Editing an antibody Fv against an ATP-dependent RecD-like DNA helicase

The binder covered a patch of strands and loops on an ATP-dependent RecD-like DNA helicase, where aromatic and small nonpolar side chains lay alongside several arginines. All structures and outcomes here were computed rather than measured, and real binding may differ.

Target sequence, possibly a single domain: MIAAQKNSRPAATSFICVLRRAAFVAPNSFYQVLYVQVLEAPFAKKQAEITVVGRFGQLKVGQAYRFIGYWQTRARFGNQFRAVDYQEVREDLHGQE

Starting Fv: VH: QVQLVESGGGVVQPGRSLRLSCAASGFSISTIEVHWVRQAPGKGLEWVAVIDIFGGETYSVDSVKGRFTISRDNSKNTLFLQMNSLRAEDTAVYYCAKLEGFFPDNDAFDVWGQGTTVTVSS VL: QSVLTQPPSVSAAPGQKVTISCSGSSSNIGDYGASWYQQLPGTAPKLLIYDNDQRPSGIPDRFSGSKSGTSTTLGITGLQTGDEADYYCGTEDDSIKGVVFGGGTKLTVL

This is the structural model for those sequences.
Amino acid sequence: MIAAQKNSRPAATSFICVLRRAAFVAPNSFYQVLYVQVLEAPFAKKQAEITVVGRFGQLKVGQAYRFIGYWQTRARFGNQFRAVDYQEVREDLHGQE
Amino acid sequence: QVQLVESGGGVVQPGRSLRLSCAASGFSISTIEVHWVRQAPGKGLEWVAVIDIFGGETYSVDSVKGRFTISRDNSKNTLFLQMNSLRAEDTAVYYCAKLEGFFPDNDAFDVWGQGTTVTVSS
Amino acid sequence: QSVLTQPPSVSAAPGQKVTISCSGSSSNIGDYGASWYQQLPGTAPKLLIYDNDQRPSGIPDRFSGSKSGTSTTLGITGLQTGDEADYYCGTEDDSIKGVVFGGGTKLTVL
Repeated sequence: MIAAQKNSRPAATSFICVLRRAAFVAPNSFYQVLYVQVLEAPFAKKQAEITVVGRFGQLKVGQAYRFIGYWQTRARFGNQFRAVDYQEVREDLHGQE
Repeated sequence: QVQLVESGGGVVQPGRSLRLSCAASGFSISTIEVHWVRQAPGKGLEWVAVIDIFGGETYSVDSVKGRFTISRDNSKNTLFLQMNSLRAEDTAVYYCAKLEGFFPDNDAFDVWGQGTTVTVSS
Repeated sequence: QSVLTQPPSVSAAPGQKVTISCSGSSSNIGDYGASWYQQLPGTAPKLLIYDNDQRPSGIPDRFSGSKSGTSTTLGITGLQTGDEADYYCGTEDDSIKGVVFGGGTKLTVL
């Protein structure tokens, strides 16, 4: 079960996903709200949709990323994954032939 | 300069209505939430209502549900509180208060207006 | 009746330290970051602490915050007569889907 996390910092976790949409990009900062679809995660099934928040550069829709961070919960918004770091996943997403 | 200025308070009889305004400057209410918080004479702070920056969802304390409506006009950078069916217990100073950031870890208010006074009495 | 419980008053002499407690529950302080506000007489509240222990720019480091379980604490060292004020804790709450505050603590500097 994905548990609500406080601002105290538990050990970071990570997952791999595809960026579907940047739902919000704050003006004059890198703060963004992203909707992503899980490829591989310890806490969610493949294809699950997750909200990721954090500071990011210019990300590409359809690109795979690994986000590193922790869960947080907001009373009005529910569970969000707060990323403290991210990496582009550069490997081909297709299986080997 | 980030600033919030409330207006529209006054003295009214029970059952009447008032509309409060909160004019924001130095930031956009379309990107950072502003909430209503009130304080009855000699009492503590009570959170009243918010409208979110996304789809305009509203949340309010139970005691005002069905009577108060929060709204905004982004083109005027102004937040509103329509207060209907006013009661004596709604007597308070009404503040608008800005969240400290775009997506903070919690709802904390770093800028407050000076408040506008609503008095509900016969 | 406030959702978060604070002592109604505290007092200490100039130069001393005080702490102000704020007790909540798992549906508020336990799950969410806590904030603290100073309200000087006749003025609007001012944010002192957010996210349990963070200070906004311009707040001196003699103000501190901490959280343990479902409680948060404001600490003030080097008390000054200008610190006489009401102090409020605040946080998110699951049941109202909004913000709750403590009832306030009046600090007197003797």

Binder residues carry HC for the heavy chain or LC for the light chain, and unprefixed residues belong to the target. Numbering is sequential along each chain.

The first mutant was HC D105E, in CDR-H3, where the aspartate formed salt bridges with R9 and R82. The resulting Fv was predicted to be a tighter binder than the start, and the edit was kept. The glutamate hydrogen-bonded to Y70 and lay against R82, while LC E92 lost its hydrogen bond to the A75 backbone. Extra reach may have helped, though these contacts did not clearly explain the gain.

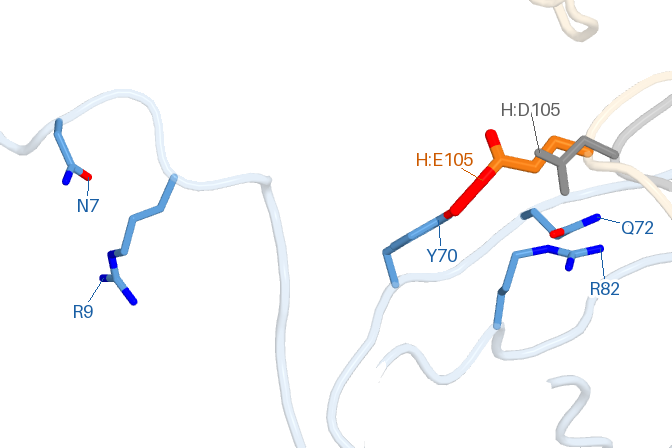
HC D105E is shown near R9, Y70 and R82, with the old side chain gray, the new one orange and target residues blue. Each close-up shows one of several predicted models, with close polar atoms joined by dashes; the description keeps to bonds found in a majority of the models.

HC D107L/LC Y32R replaced an aspartate paired with R74 and R76 and a CDR-L1 tyrosine resting on T73, R74 and A75. With these edits, predicted affinity fell sharply, and both were dropped. The Fv could not be placed reliably on the target. Removing an acid and adding a base beside two arginines probably spoiled the charge match.

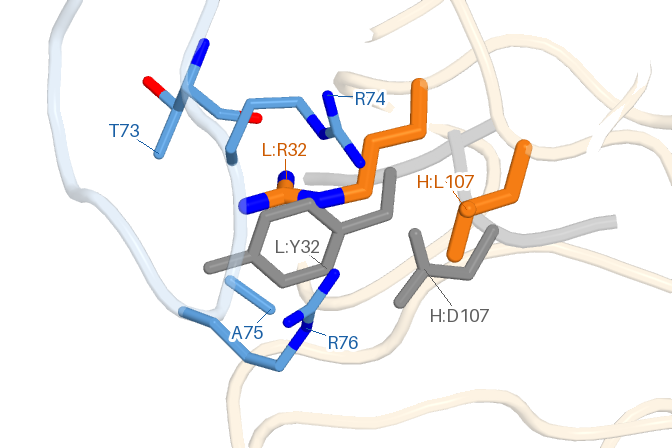
HC D107L/LC Y32R is shown with T73, R74, A75 and R76.

HC P104M/LC D31K changed a CDR-H3 proline whose backbone hydrogen-bonded to R74 and a CDR-L1 aspartate with no lasting target contact. The predicted call was enhanced binding, and both edits went forward. The methionine kept the backbone bond and settled against V33 and F77, while the lysine met T73. The pose shifted, drawing CDR-H3 onto F24, S29 and Y31 and taking HC F54 off V33 and F77. A flexible nonpolar chain plausibly suited that hydrophobic patch, though neither edit was tested alone.

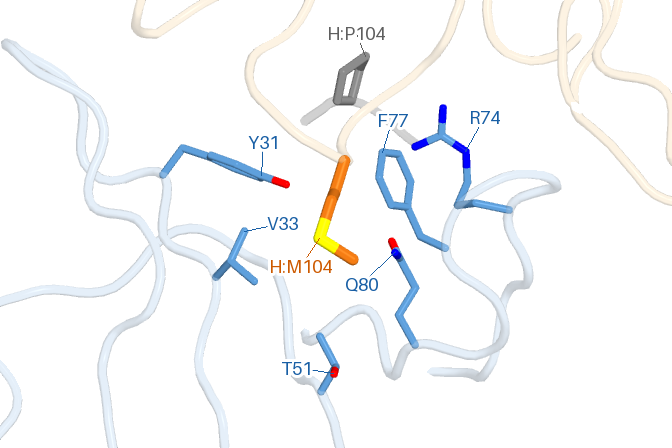
HC P104M is shown near V33, R74 and F77, with the old binder laid onto the new pose.

HC M104D/LC D51W exchanged that methionine on V33 and F77, along with a CDR-L2 aspartate then paired with R82. The complex was expected to form far less readily, so neither edit was kept. HC D104 held only the backbone bond to R74, the tryptophan found no stable partner, and LC K31 left T73. Although HC E105 picked up a salt bridge to R82, a charge beside the hydrophobic patch was probably costly.

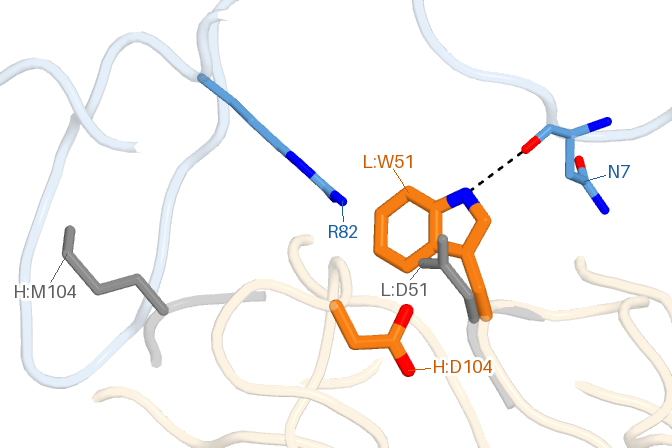
HC M104D/LC D51W is shown with N7 and R82, with the old binder laid onto the new pose.

HC M104V changed only the methionine that covered V33 and F77. This mutant was modelled as a much looser binder than the best design so far and was set aside. Valine touched neither residue, and its backbone bonded to Q72 instead of R74. HC E105 also lost a salt bridge with R55. Being nonpolar was apparently not enough, and the short, branched side chain likely lacked the necessary reach.

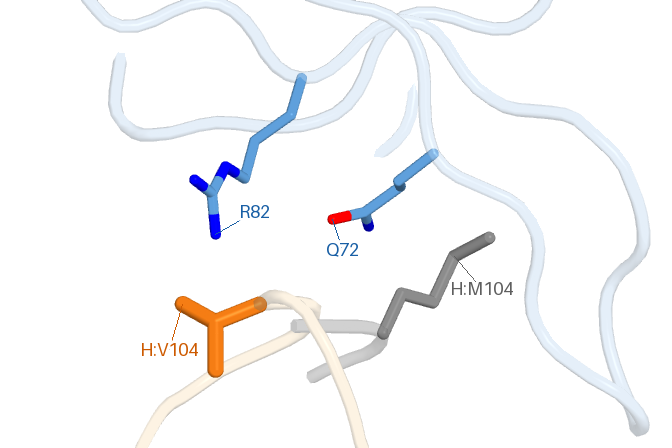
HC M104V is shown with Q72 and R82, with the old binder laid onto the new pose.

HC T31M/Y59W enlarged a CDR-H1 threonine touching F24 and P27 and a CDR-H2 tyrosine lying against R76. Computed affinity held roughly steady, and the edits were not adopted. Methionine touched the same pair as threonine, while tryptophan kept R76 and added F77. These sites seemed to have room for bulk without rewarding it.

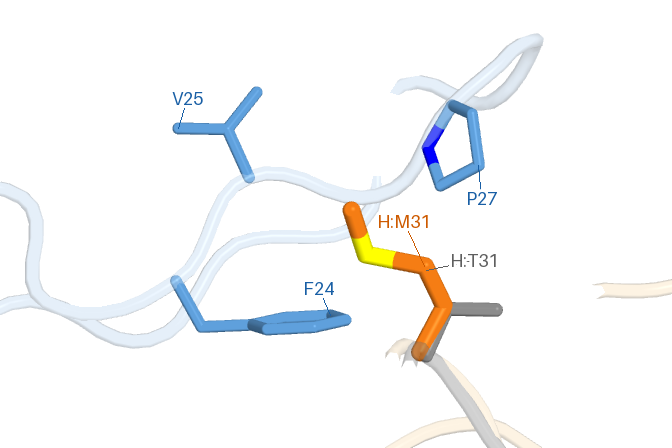
HC T31M is shown beside F24, V25 and P27.

HC E33M/E105N replaced two glutamates. The first, in CDR-H1, paired with R76, while the second paired with R55, lay on Y31 and bonded to R74 through its backbone. The prediction was greatly reduced binding, and both glutamates stayed. No dependable pose emerged. Losing two arginine partners was the likely cause, with each edit's share unknown.

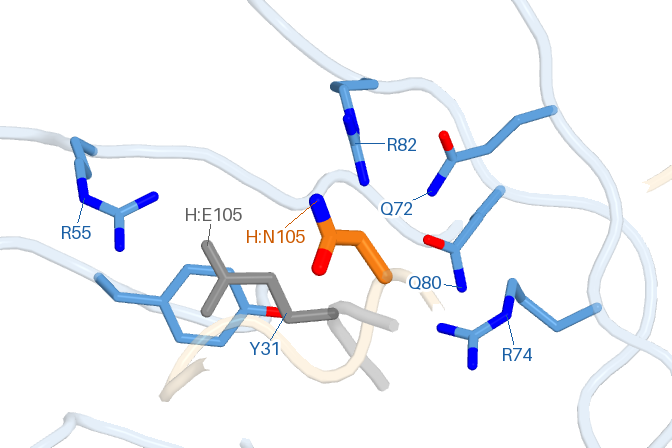
HC E105N is shown near Y31, R55 and R74, with the mutant laid onto the earlier pose.

HC F102Y/D107E altered a CDR-H3 phenylalanine on A26, S29 and Y31 and the aspartate bridging R74 and R76. With these edits the complex was expected to form more readily, and the mutant became the best design so far. Tyrosine kept the old contacts, added F24 and P27, and hydrogen-bonded to the P27 backbone. Glutamate paired with R76 alone. The new hydroxyl offered a plausible explanation, but the two edits were not separated.

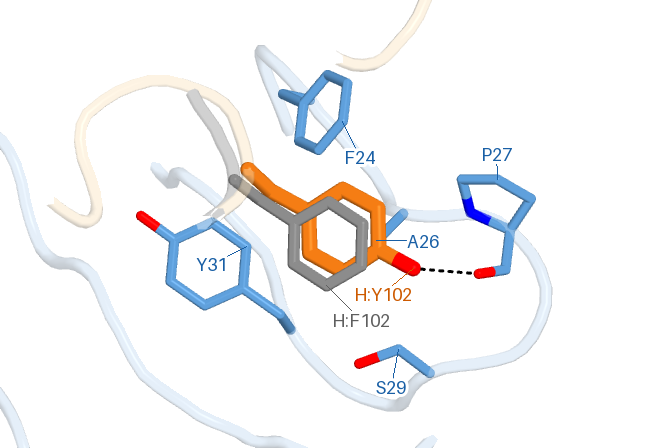
HC F102Y is shown among F24, A26, P27, S29 and Y31.

HC F103Y added a hydroxyl to the neighbouring ring, which sat against F24, V33 and F77 while its backbone bonded to Y31. The mutant was predicted to bind about as tightly as the best design so far, and phenylalanine was retained. Tyrosine preserved all of these contacts except V33. Its hydroxyl gained no hydrogen bond to the target, which may explain the lack of benefit.

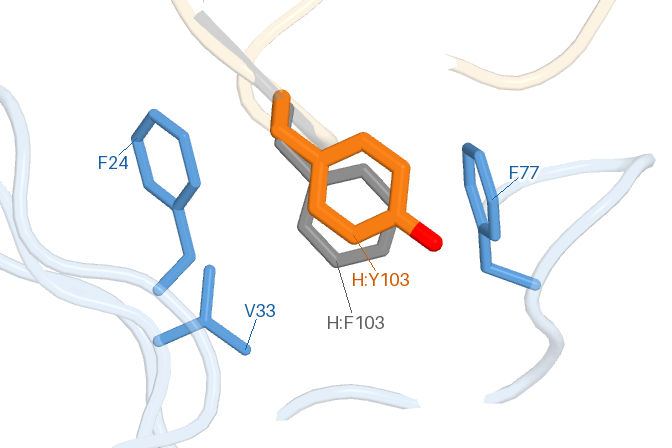
HC F103Y is shown with F24, V33 and F77.

HC E33Y/LC E92Y swapped out the CDR-H1 partner of R76 and a CDR-L3 glutamate that paired with R74 and hydrogen-bonded to the A75 backbone. Predicted affinity dropped steeply, and the edits were discarded. The pose was too uncertain to assign contacts. Bulky neutral rings presumably could not stand in for carboxylates at these arginines.

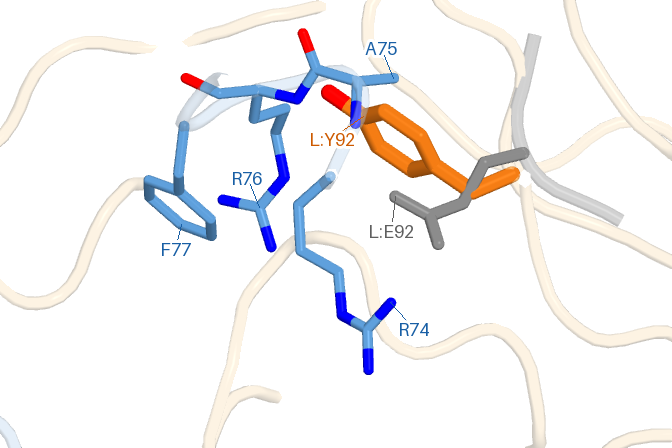
LC E92Y is shown near R74, A75, R76 and F77, with the mutant laid onto the earlier pose.

HC Y102F/E105W changed the tyrosine bonded to the P27 backbone and the glutamate that met Y31 and R55. The computed result was much weaker binding, and neither edit went forward. In a shifted pose, phenylalanine touched only Y31, tryptophan merely grazed Y31 and R74, and HC F103 lost its backbone bond to Y31. The large indole may have displaced the loop, compounding the loss of the hydroxyl and the salt bridge.

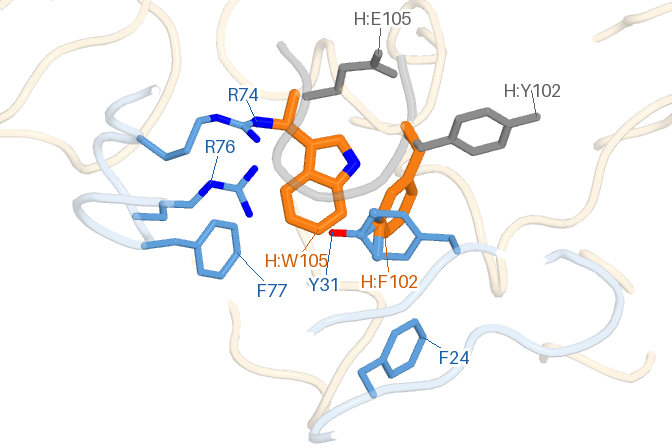
HC Y102F/E105W is shown near F24, Y31 and R74, with the old binder laid onto the new pose.

HC T31S/E105I edited the threonine on F24 and P27 together with the same glutamate at Y31 and R55. The complex was expected to form less readily, and the pair was dropped. Serine only brushed its neighbours, isoleucine kept just the backbone bond to R74, and HC Y102 came off F24. This fitted a preference for an acid at HC position 105, although every neutral replacement there came with a second edit.

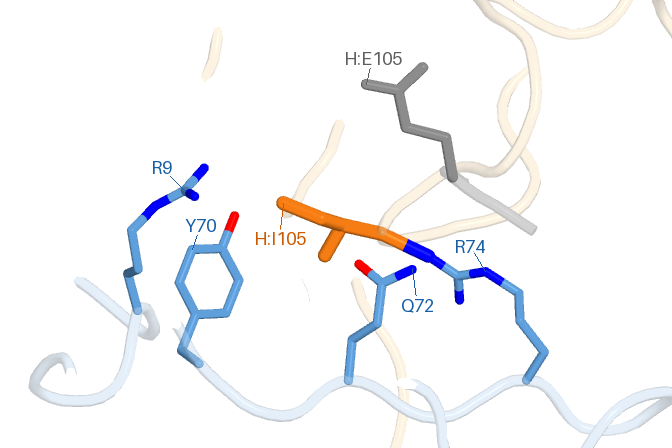
HC E105I is shown near R9, Y70, Q72 and R74, with the old binder laid onto the new pose.

HC I53V/LC K31S shortened a CDR-H2 isoleucine on F24 and the lysine on T73. The mutant was predicted to be a far looser binder than the best design so far and was not kept. Neither new residue stayed in contact with the target. Both were probably too short, suggesting that at least one of these modest contacts mattered considerably.

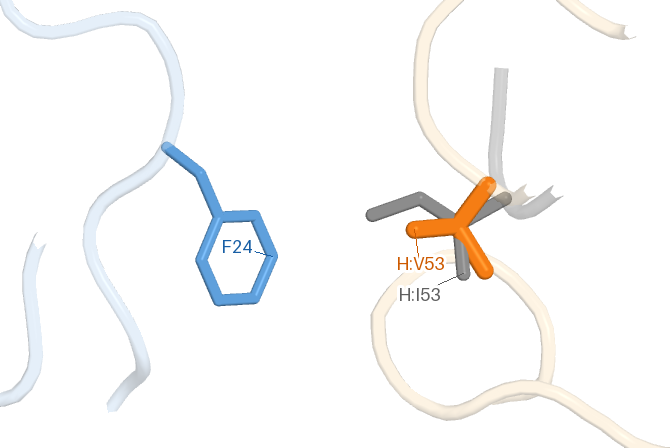
HC I53V is shown beside F24.

HC F103Y/M104G changed both CDR-H3 residues that covered V33 and F77, the first of which also touched F24. Modelled affinity fell a long way, and the edits were set aside. The pose moved, with tyrosine keeping F77 and its backbone bond to Y31, and glycine making only backbone bonds to Q72 and R74. Since HC F103Y alone had made little difference, the glycine was the likely cause, stripping away nonpolar contact and perhaps loosening the loop.

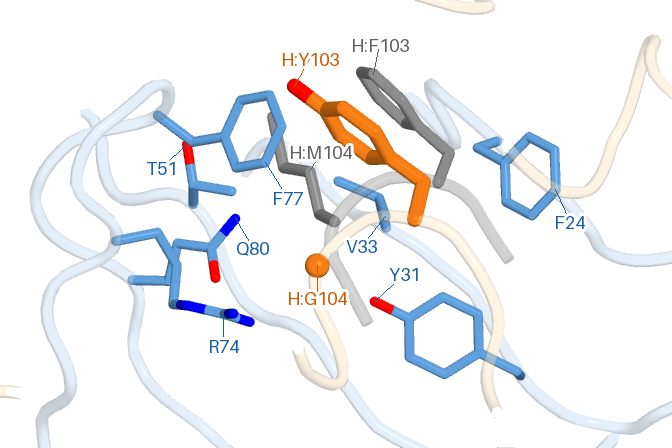
HC F103Y/M104G is shown with F24, Y31, V33, R74 and F77.

HC F103R/LC E92G replaced the ring on F24, V33 and F77 and the glutamate holding R74 and A75. The prediction was heavily reduced binding, and neither edit was adopted. The Fv had no trustworthy placement. A positive charge at the hydrophobic patch and the loss of a partner for R74 could each have contributed.

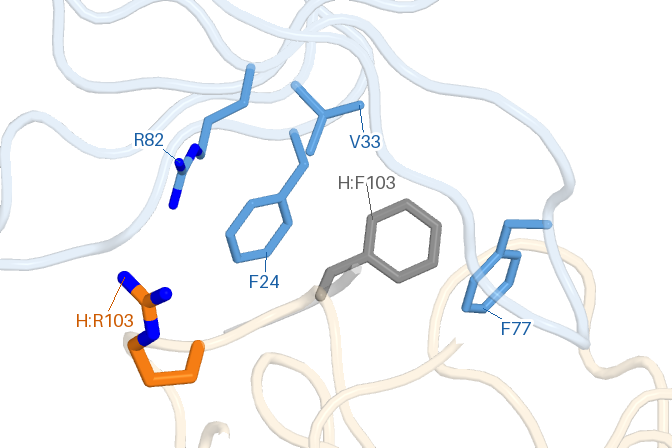
HC F103R is shown near F24, V33 and F77, with the mutant laid onto the earlier pose.

The best design overall carried HC F102Y/P104M/D105E/D107E and LC D31K. It was predicted to bind far better than the start, with moderate confidence in the modelled interface.

Final Fv: VH: QVQLVESGGGVVQPGRSLRLSCAASGFSISTIEVHWVRQAPGKGLEWVAVIDIFGGETYSVDSVKGRFTISRDNSKNTLFLQMNSLRAEDTAVYYCAKLEGYFMENEAFDVWGQGTTVTVSS VL: QSVLTQPPSVSAAPGQKVTISCSGSSSNIGKYGASWYQQLPGTAPKLLIYDNDQRPSGIPDRFSGSKSGTSTTLGITGLQTGDEADYYCGTEDDSIKGVVFGGGTKLTVL

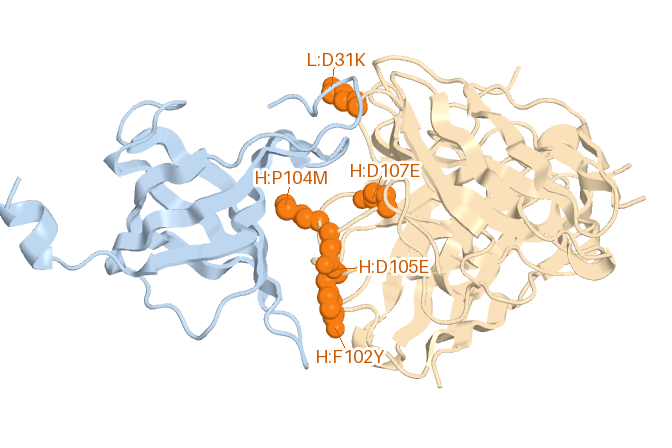
The whole final complex is shown with the target pale blue, the binder pale orange and side chains that differ from the start as orange spheres.

The predictions favored a binder that covered the target's hydrophobic patch with CDR-H3. That meant HC Y102 lying across F24, A26, S29 and Y31 with a hydrogen bond to the P27 backbone, an aromatic ring at HC position 103, and a long, flexible nonpolar chain such as HC M104 on V33 and F77. They also favored acids facing the arginines: HC E33 and HC E107 at R76, LC E92 at R74, and HC E105 at R55. Nearby, they favored keeping the reach of HC I53 to F24 and of LC K31 to T73, while extra bulk at HC positions 31 and 59 brought no clear gain.

On evidence drawn mostly from paired edits, the changes to avoid were neutralizing those acids, placing arginine against the hydrophobic patch or beside R74, and putting a short or charged residue at HC position 104.